The target is the bacterial DNA recombination protein RuvA, here from a mine drainage metagenome. The site lies near its C-terminus, where helices and adjoining loops present nonpolar side chains among charged ones.

Target sequence: MIGSLRGRIVSKAPPRVILEVSGVGYEIEMPLLSVTRLPPVGSETFLIIHDVVREEGTLLYGFIDETERVLFRLLLRVNGIGPKAALAVLSSLSVPEFVRIIRDRDAALLTRVPGIGKKTAERLVLELKDRIQDFSASDLAQPVSSRDQAVAGLIALGYRREEADRLLARLDPALPATDLIRESLKLAFGGQA

The starting design, a 63-residue helical minibinder: SREEEERIMKAAVEIAFEFAHANPSVLSKFSKRGLRNVLRRARKYYKPDDPEFRHFVRLVRAQ

Predicted complex (target, then binder):
Amino acid sequence: MIGSLRGRIVSKAPPRVILEVSGVGYEIEMPLLSVTRLPPVGSETFLIIHDVVREEGTLLYGFIDETERVLFRLLLRVNGIGPKAALAVLSSLSVPEFVRIIRDRDAALLTRVPGIGKKTAERLVLELKDRIQDFSASDLAQPVSSRDQAVAGLIALGYRREEADRLLARLDPALPATDLIRESLKLAFGGQA
Amino acid sequence: SREEEERIMKAAVEIAFEFAHANPSVLSKFSKRGLRNVLRRARKYYKPDDPEFRHFVRLVRAQ
């Protein structure tokens, strides 16, 4: 079971990304919203993975963080929701948006997701309302995240937001902000420090 | 918060000093705007006669 991959983005053909890890190109399907957050082709990134073994081979689904993968796995537990439908949800709605829709019991908004009909949307609301509470605690308004703090620090050093986002996408988001800044500068300087 | 932002900004300047002091050639990787921003913020956190700050200024001028 593959839990994560760190490597270089070889191509983006949404919803598919090819990530090269030590010479091996992994074909990974990602939520469309998550692909937009990746750095450009040629950059290094770290992806959280959920693999699925099927008759035609192993499929890899990729996520920017653990929160997305947790939601993806919760969606898979709902009858009538397969990996394609779960990916479509995360491609259409951010994690906070989805949590809010479930809390508000707004099944109608869920039917706007491709592959989600009225019955499935109602099932999602019914089955996830009690499970989403623990999940949503990680998405509540928090003090500025380490990543957001590191972005601010890099901008203070004269980096553009886009360059800062690109550098930080390659790093473990669990690192403290000062470590994120230090590691980002190592990447920007080609490891010369 | 504003205090936390200032802490991170000061830490970013300190890290820039560390890299420049360890390997001055990294200063060429900064844009001119970036170096001006670092110097402006450093003057906010350090006295003009601070040895670390003066060393950084000297390295920047040598570019």

Every structure and every effect on binding described here comes from computation, not experiment.

At the start, the binder's first helix lies across the target's Gln149, Ala156, Leu157, Ile181 and Arg182. Its second helix and the following loop meet Phe189, while its third helix reaches Ala156 and Leu157. Throughout, residues numbered above 140 are the target's, and the rest are the binder's.

Would M9F+N37L hurt how this binder sticks to the target?

Result: Yes, it is predicted to hurt, so the starting design stays. Met9 rests against the target's Ala152 and Ala156, while Asn37 only grazes the surface nearby. The candidate has no reliable docked position; bulkier side chains may fit poorly here, but either swap could be responsible.

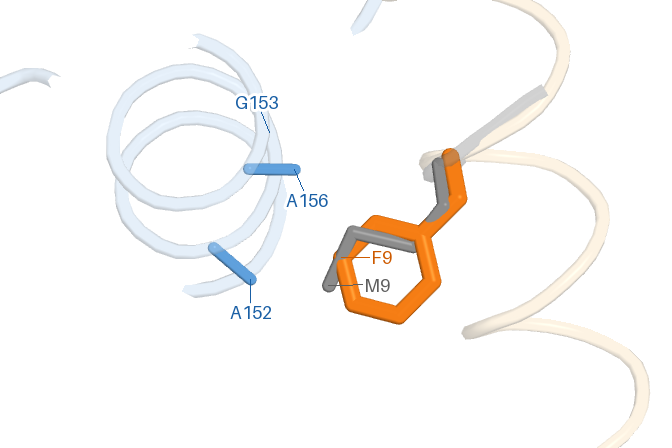
M9F near Ala152, Gly153 and Ala156, with the old side chain gray, the new one orange and target residues blue. Throughout, dashed lines are the polar contacts of just the one model drawn; the discussion ignores those that don't recur across predictions.

Would the E4M+V13F candidate bind less well than the starting design?

Result: Yes, less well by prediction, and it is dropped. Phe13 gains packing against Ala156 and Leu157, but methionine cannot keep Glu4's hydrogen bond to Gln149, and the binder's Phe19 loses its contact with Phe189. Those losses may outweigh the gain.

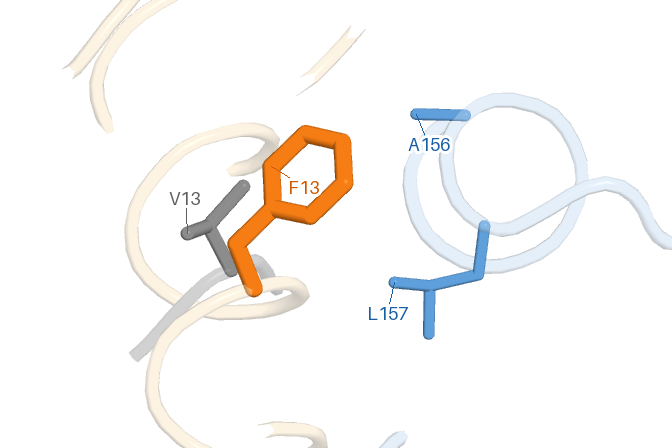
V13F beside the target's Ala156 and Leu157.

Would N37A be preferred for engaging the target?

Result: Yes, it is predicted to bind better and becomes the best design so far. Both side chains at this third-helix position only skim the target around Gly158. Elsewhere, Ala12 now meets Ile181 and Ala16 meets Leu157, suggesting that small, helix-friendly alanine lets the binder settle more snugly.

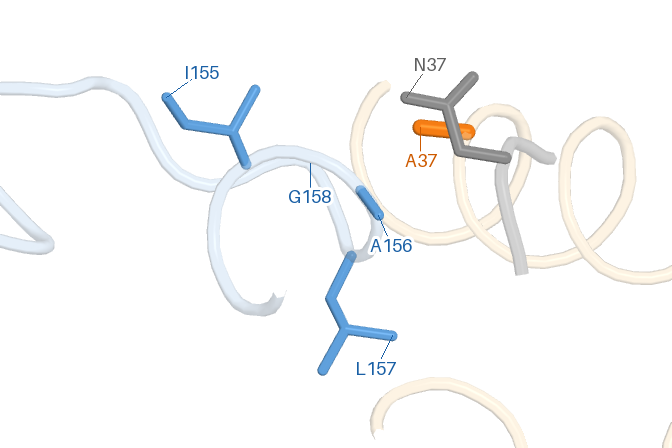
N37A beside target residues Ile155 through Gly158.

Could E4V+I8T weaken the interaction?

Result: Yes, the predicted weakening is large. In the best design so far, Glu4 only brushes Gln149, while Ile8 sits against it. Threonine is smaller and more polar, and both new residues suit helices poorly, though the candidate's placement is too uncertain to confirm a cause.

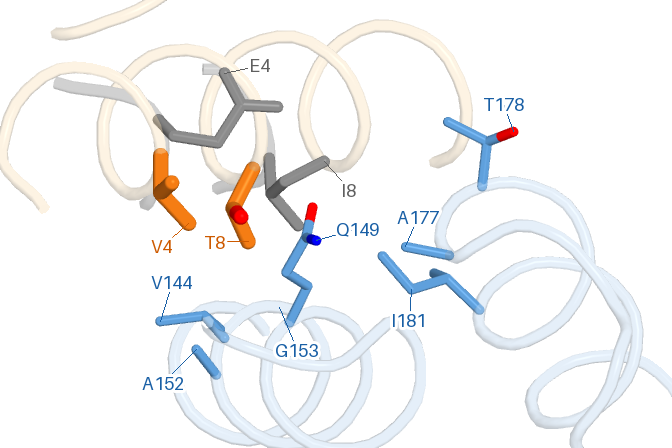
E4V+I8T with target residues including Gln149, Thr178 and Ile181.

Is I8F+F30Y worth making?

Result: Probably not; binding is predicted to fall sharply. Ile8 contacts Gln149, and Phe30, in a binder loop, contacts Phe189. A ring at the first position may crowd the interface, or a hydroxyl at the second may disturb it, but no dependable complex emerges to tell us.

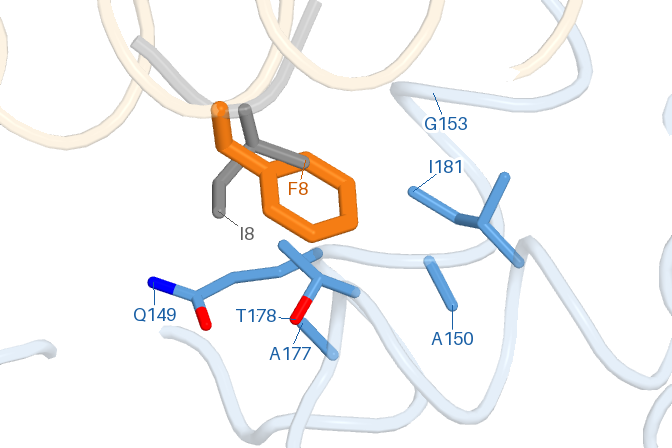
I8F laid onto the earlier design's pose, near the target's Gln149, Thr178 and Ile181.

Would V57I hurt the binder's hold?

Result: No, no real effect is expected, and Val57 stays. Neither side chain at this fourth-helix position keeps contact with the target. Arg33 picks up a hydrogen bond to Gly158's backbone, without evident benefit.

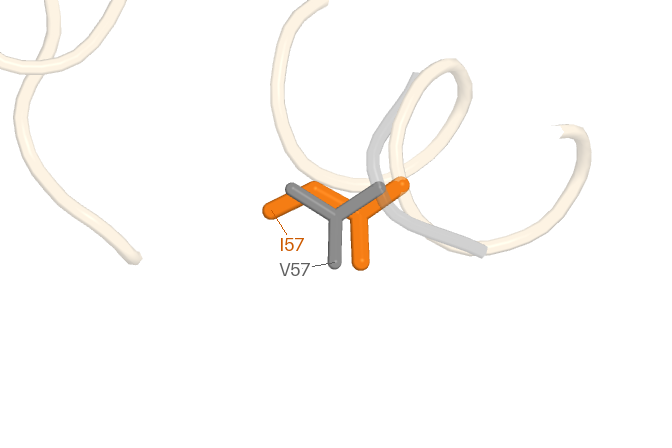
V57I, with no target residue close enough to draw.

Would I8S+V26S bind less well than the best design so far?

Result: Yes, far less well in the model. Small, polar serines replace the side chains lying against Gln149 and Phe189. Lost nonpolar surface is a plausible cause, although the candidate cannot be placed with confidence.

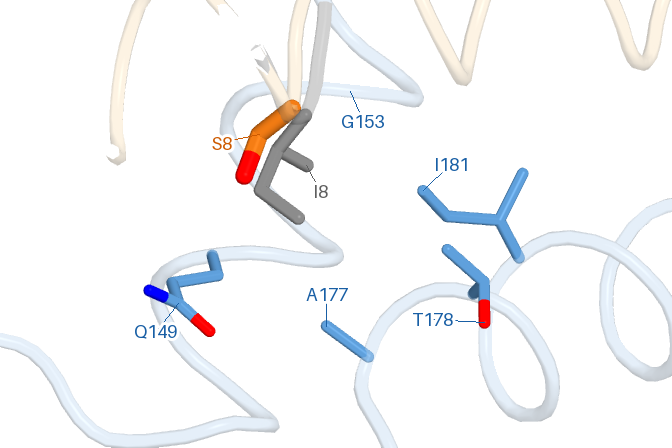
I8S overlaid on the earlier pose, near the target's Gln149 and Ile181.

Would F30E+A37V be preferred over the best design so far?

Result: No, the existing design is predicted to bind far better. Glutamate puts a charge where a ring met Phe189, and valine adds a branch near Ala156 and Leu157. Either might disrupt the fit, and the new contacts remain unresolved.

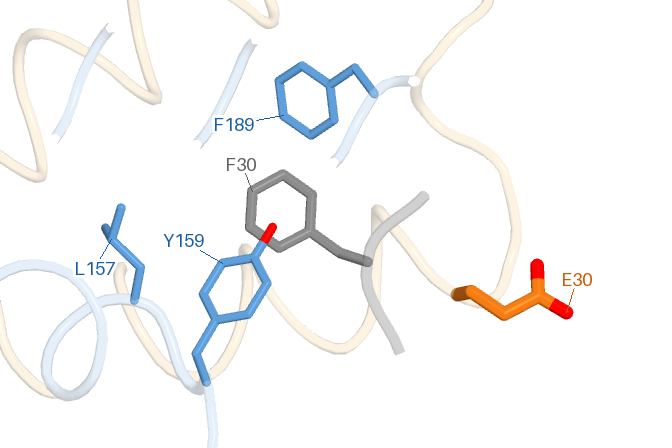
F30E overlaid on the earlier pose, with the target's Leu157, Tyr159 and Phe189.

Could I8V+E18A weaken the interaction?

Result: Yes, it is expected to weaken it greatly. Valine shortens the side chain against Gln149, and alanine cannot form Glu18's salt bridge with Arg182. No trustworthy arrangement results, and the two costs cannot be separated.

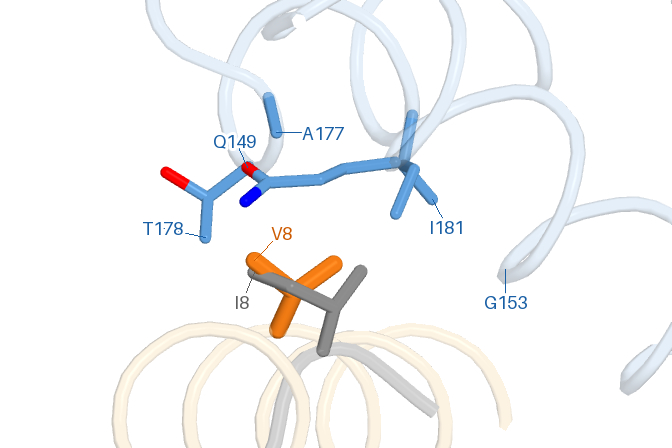
I8V among the target's Gln149, Thr178 and Ile181.

What about E4S+I8S: is it worth it?

Result: Probably not; predicted binding drops steeply. Both side chains facing Gln149 shrink, and the binder's position again becomes uncertain. Ile8 is the common thread in several large losses, which suggests it matters, though it always changes alongside another residue.

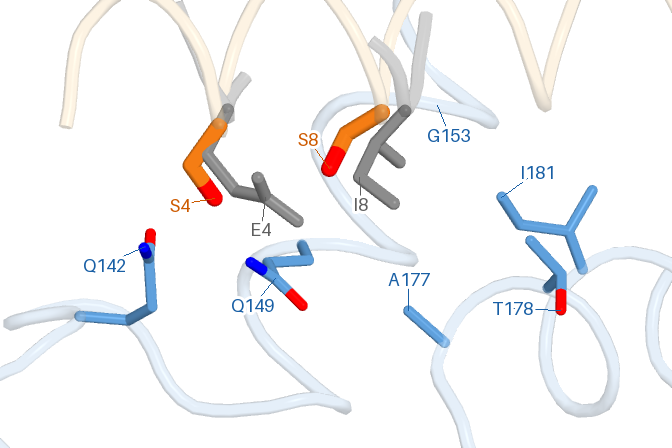
E4S+I8S overlaid on the earlier pose, near the target's Gln142, Gln149 and Ile181.

Would G34Q+R41N hurt how the binder sticks?

Result: No, it is predicted to help, and both third-helix swaps join N37A. Gln34 lays a side chain against Gly158 and Tyr159, where glycine had none to offer. Asn41 keeps the contact with Ala156 and adds a hydrogen bond to its backbone. Arg33 also bonds to Gly158's backbone and forms a salt bridge with Glu163, despite approaching the like-charged Arg160. This helix end and loop seem to welcome polar partners, but neither swap earns sole credit.

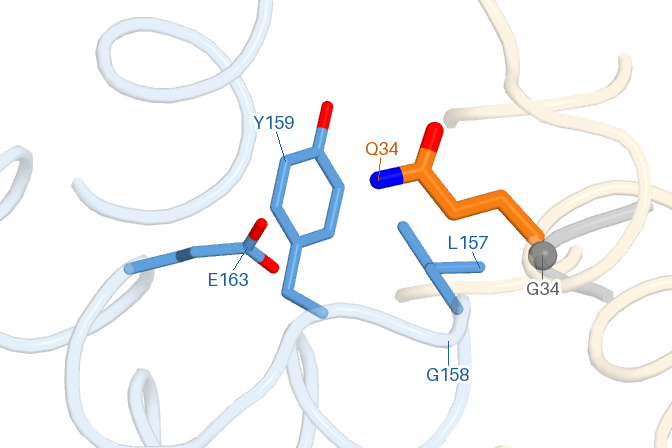
G34Q beside the target's Leu157, Gly158, Tyr159 and Glu163.

Would K29Y bind less well than this new best design?

Result: No, about as well by prediction, so Lys29 stays. Tyrosine preserves this second-helix contact with Phe189 and adds packing and a hydrogen bond to Gln192. The contacts do not explain why those additions bring no gain.

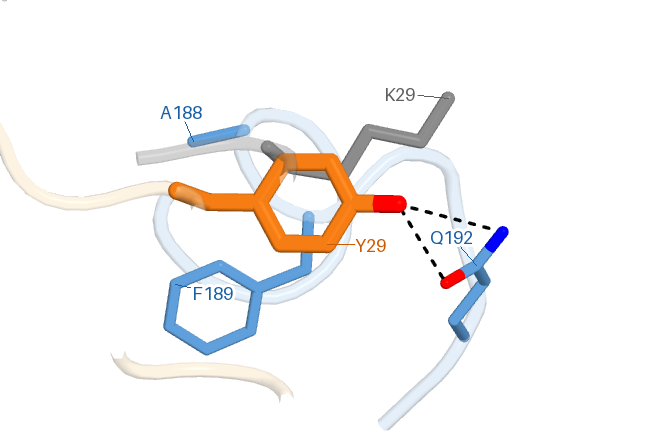
K29Y beside the target's Ala188, Phe189 and Gln192.

Would F30M be preferred for engaging the target?

Result: No; neither is predicted to bind better, and Phe30 stays. Methionine still lies against Phe189, suggesting that a flexible nonpolar chain can stand in for the ring.

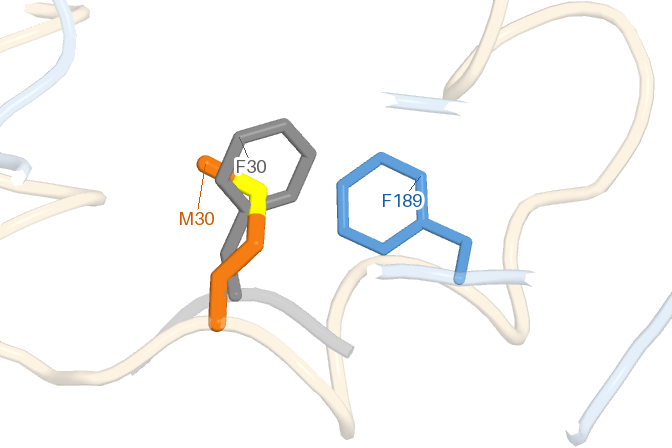
F30M beside the target's Phe189.

Could K29V+Q34M weaken the interaction?

Result: Yes, computed binding weakens. Val29 still meets Phe189, and Met34 still meets Gly158 and Tyr159, so the contacts offer no explanation. Valine's poorer helix preference or the loss of glutamine's amide might contribute.

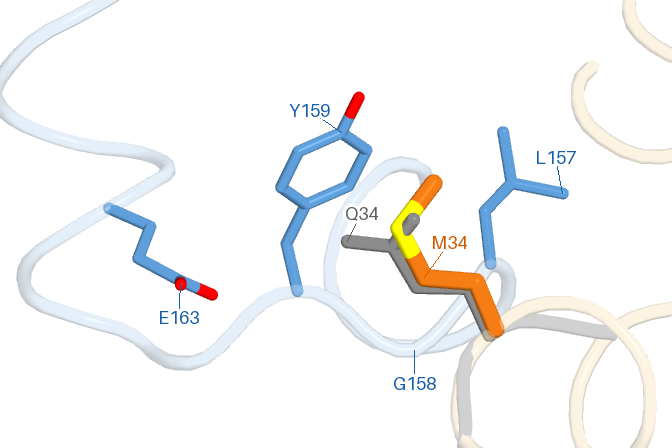
Q34M near the target's Gly158, Tyr159 and Glu163.

Is K29H worth making?

Result: Not for binding; no change is expected, and it is set aside. Histidine rests on Phe189 as lysine and tyrosine do, so this position appears fairly tolerant.

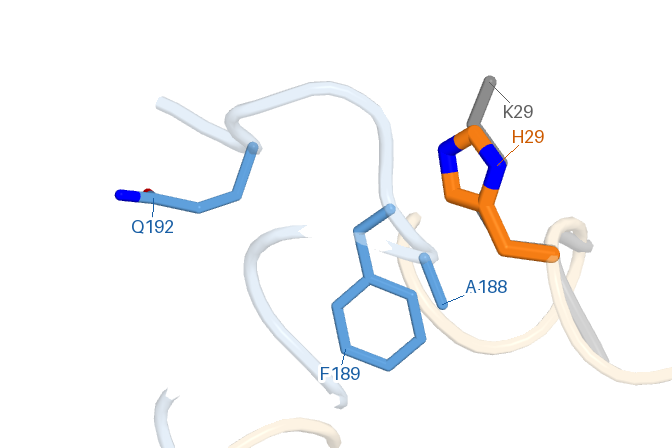
K29H near the target's Ala188, Phe189 and Gln192.

Would A12G+Q34M hurt the binder's hold?

Result: Yes, it is predicted to hurt. Ala12's methyl group nestles among Gly153, Leu157 and Ile181, whereas glycine hardly reaches the latter two. Met34 now meets Tyr159 and Phe189, and third-helix packing shifts from Val38 and Asn41 to Arg33 and Ala37. A gap at position 12 may contribute, but Q34M also appears in the earlier loss with K29V.

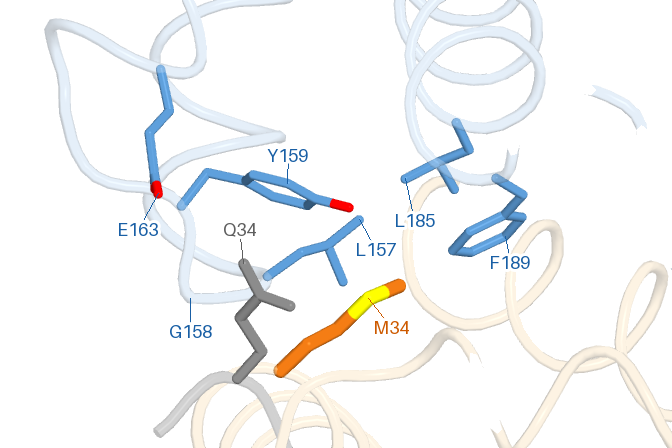
Q34M with target residues including Tyr159, Leu185 and Phe189.

Would M9T+A16V bind less well than the best design so far?

Result: No, it is predicted to bind better, and both first-helix swaps are kept. Thr9 maintains the contact with Ala156, while Val16 presses against Leu157, which Ala16 only brushed in the preceding best design. Ile8 also reaches Ile181, although Asn41 loses its packing on Ala156. Fuller nonpolar contact may explain the gain, which belongs to the pair.

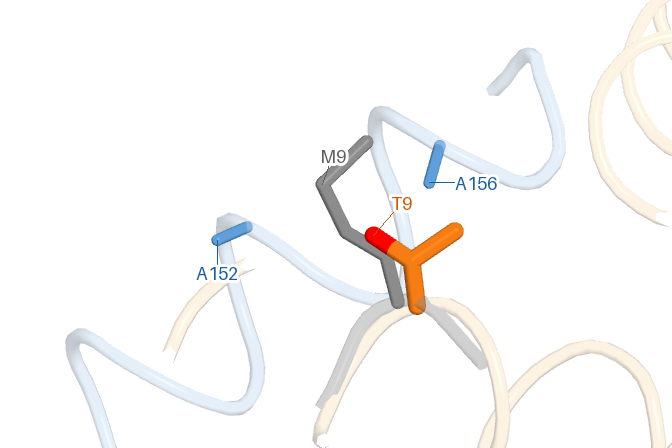
M9T beside the target's Ala152 and Ala156.

Would A12V+R33S be preferred over that design?

Result: No, the existing design is predicted to bind far better. Val12 touches the same residues as alanine, but Ile8 loses Ile181, Thr9 loses Ala156 and Ile15 loses Thr178, as though the added bulk props the helix away. Ser33 also gives up arginine's bonds to Gly158 and Glu163, so either swap could be costly.

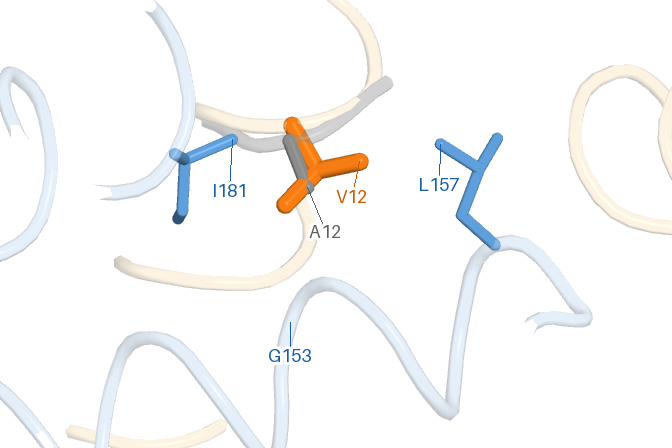
A12V among the target's Gly153, Leu157 and Ile181.

The best design overall carries M9T+A16V+G34Q+N37A+R41N. It is predicted to bind far better than the start, with a confidently modelled interface.

Final sequence: SREEEERITKAAVEIVFEFAHANPSVLSKFSKRQLRAVLRNARKYYKPDDPEFRHFVRLVRAQ

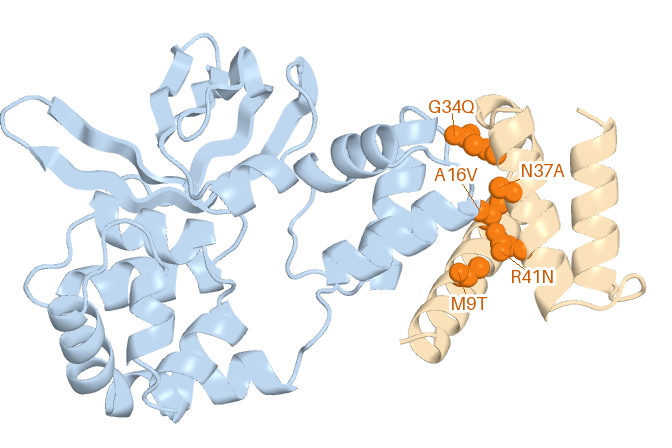
The final complex, with the target pale blue, the binder pale orange and side chains that differ from the start as orange spheres.

What, then, does this target want? The predictions favor a closely fitted, largely nonpolar first helix: Ile8 against Gln149 and Ile181, small Ala12 between Gly153, Leu157 and Ile181, and Val16 on Leu157, accompanied by Thr9 on Ala156. Ile15 and Phe19 extend that face and Glu18 pairs with Arg182, though their individual contributions are untested. Around the target's Phe189, the models favor nonpolar contact from Val26 and from phenylalanine or methionine at 30, while position 29 accepts lysine, tyrosine or histidine.

On the third helix, they favor a small residue at 37 and polar side chains facing the target's helix end and loop: Arg33, Gln34 and Asn41. The changes to avoid, all inferred from paired swaps, are replacing Ile8, shrinking or enlarging Ala12, adding bulk at 9 or 37, making 26 or 30 more polar, putting methionine at 34, and removing the salt bridges of Glu18 or Arg33.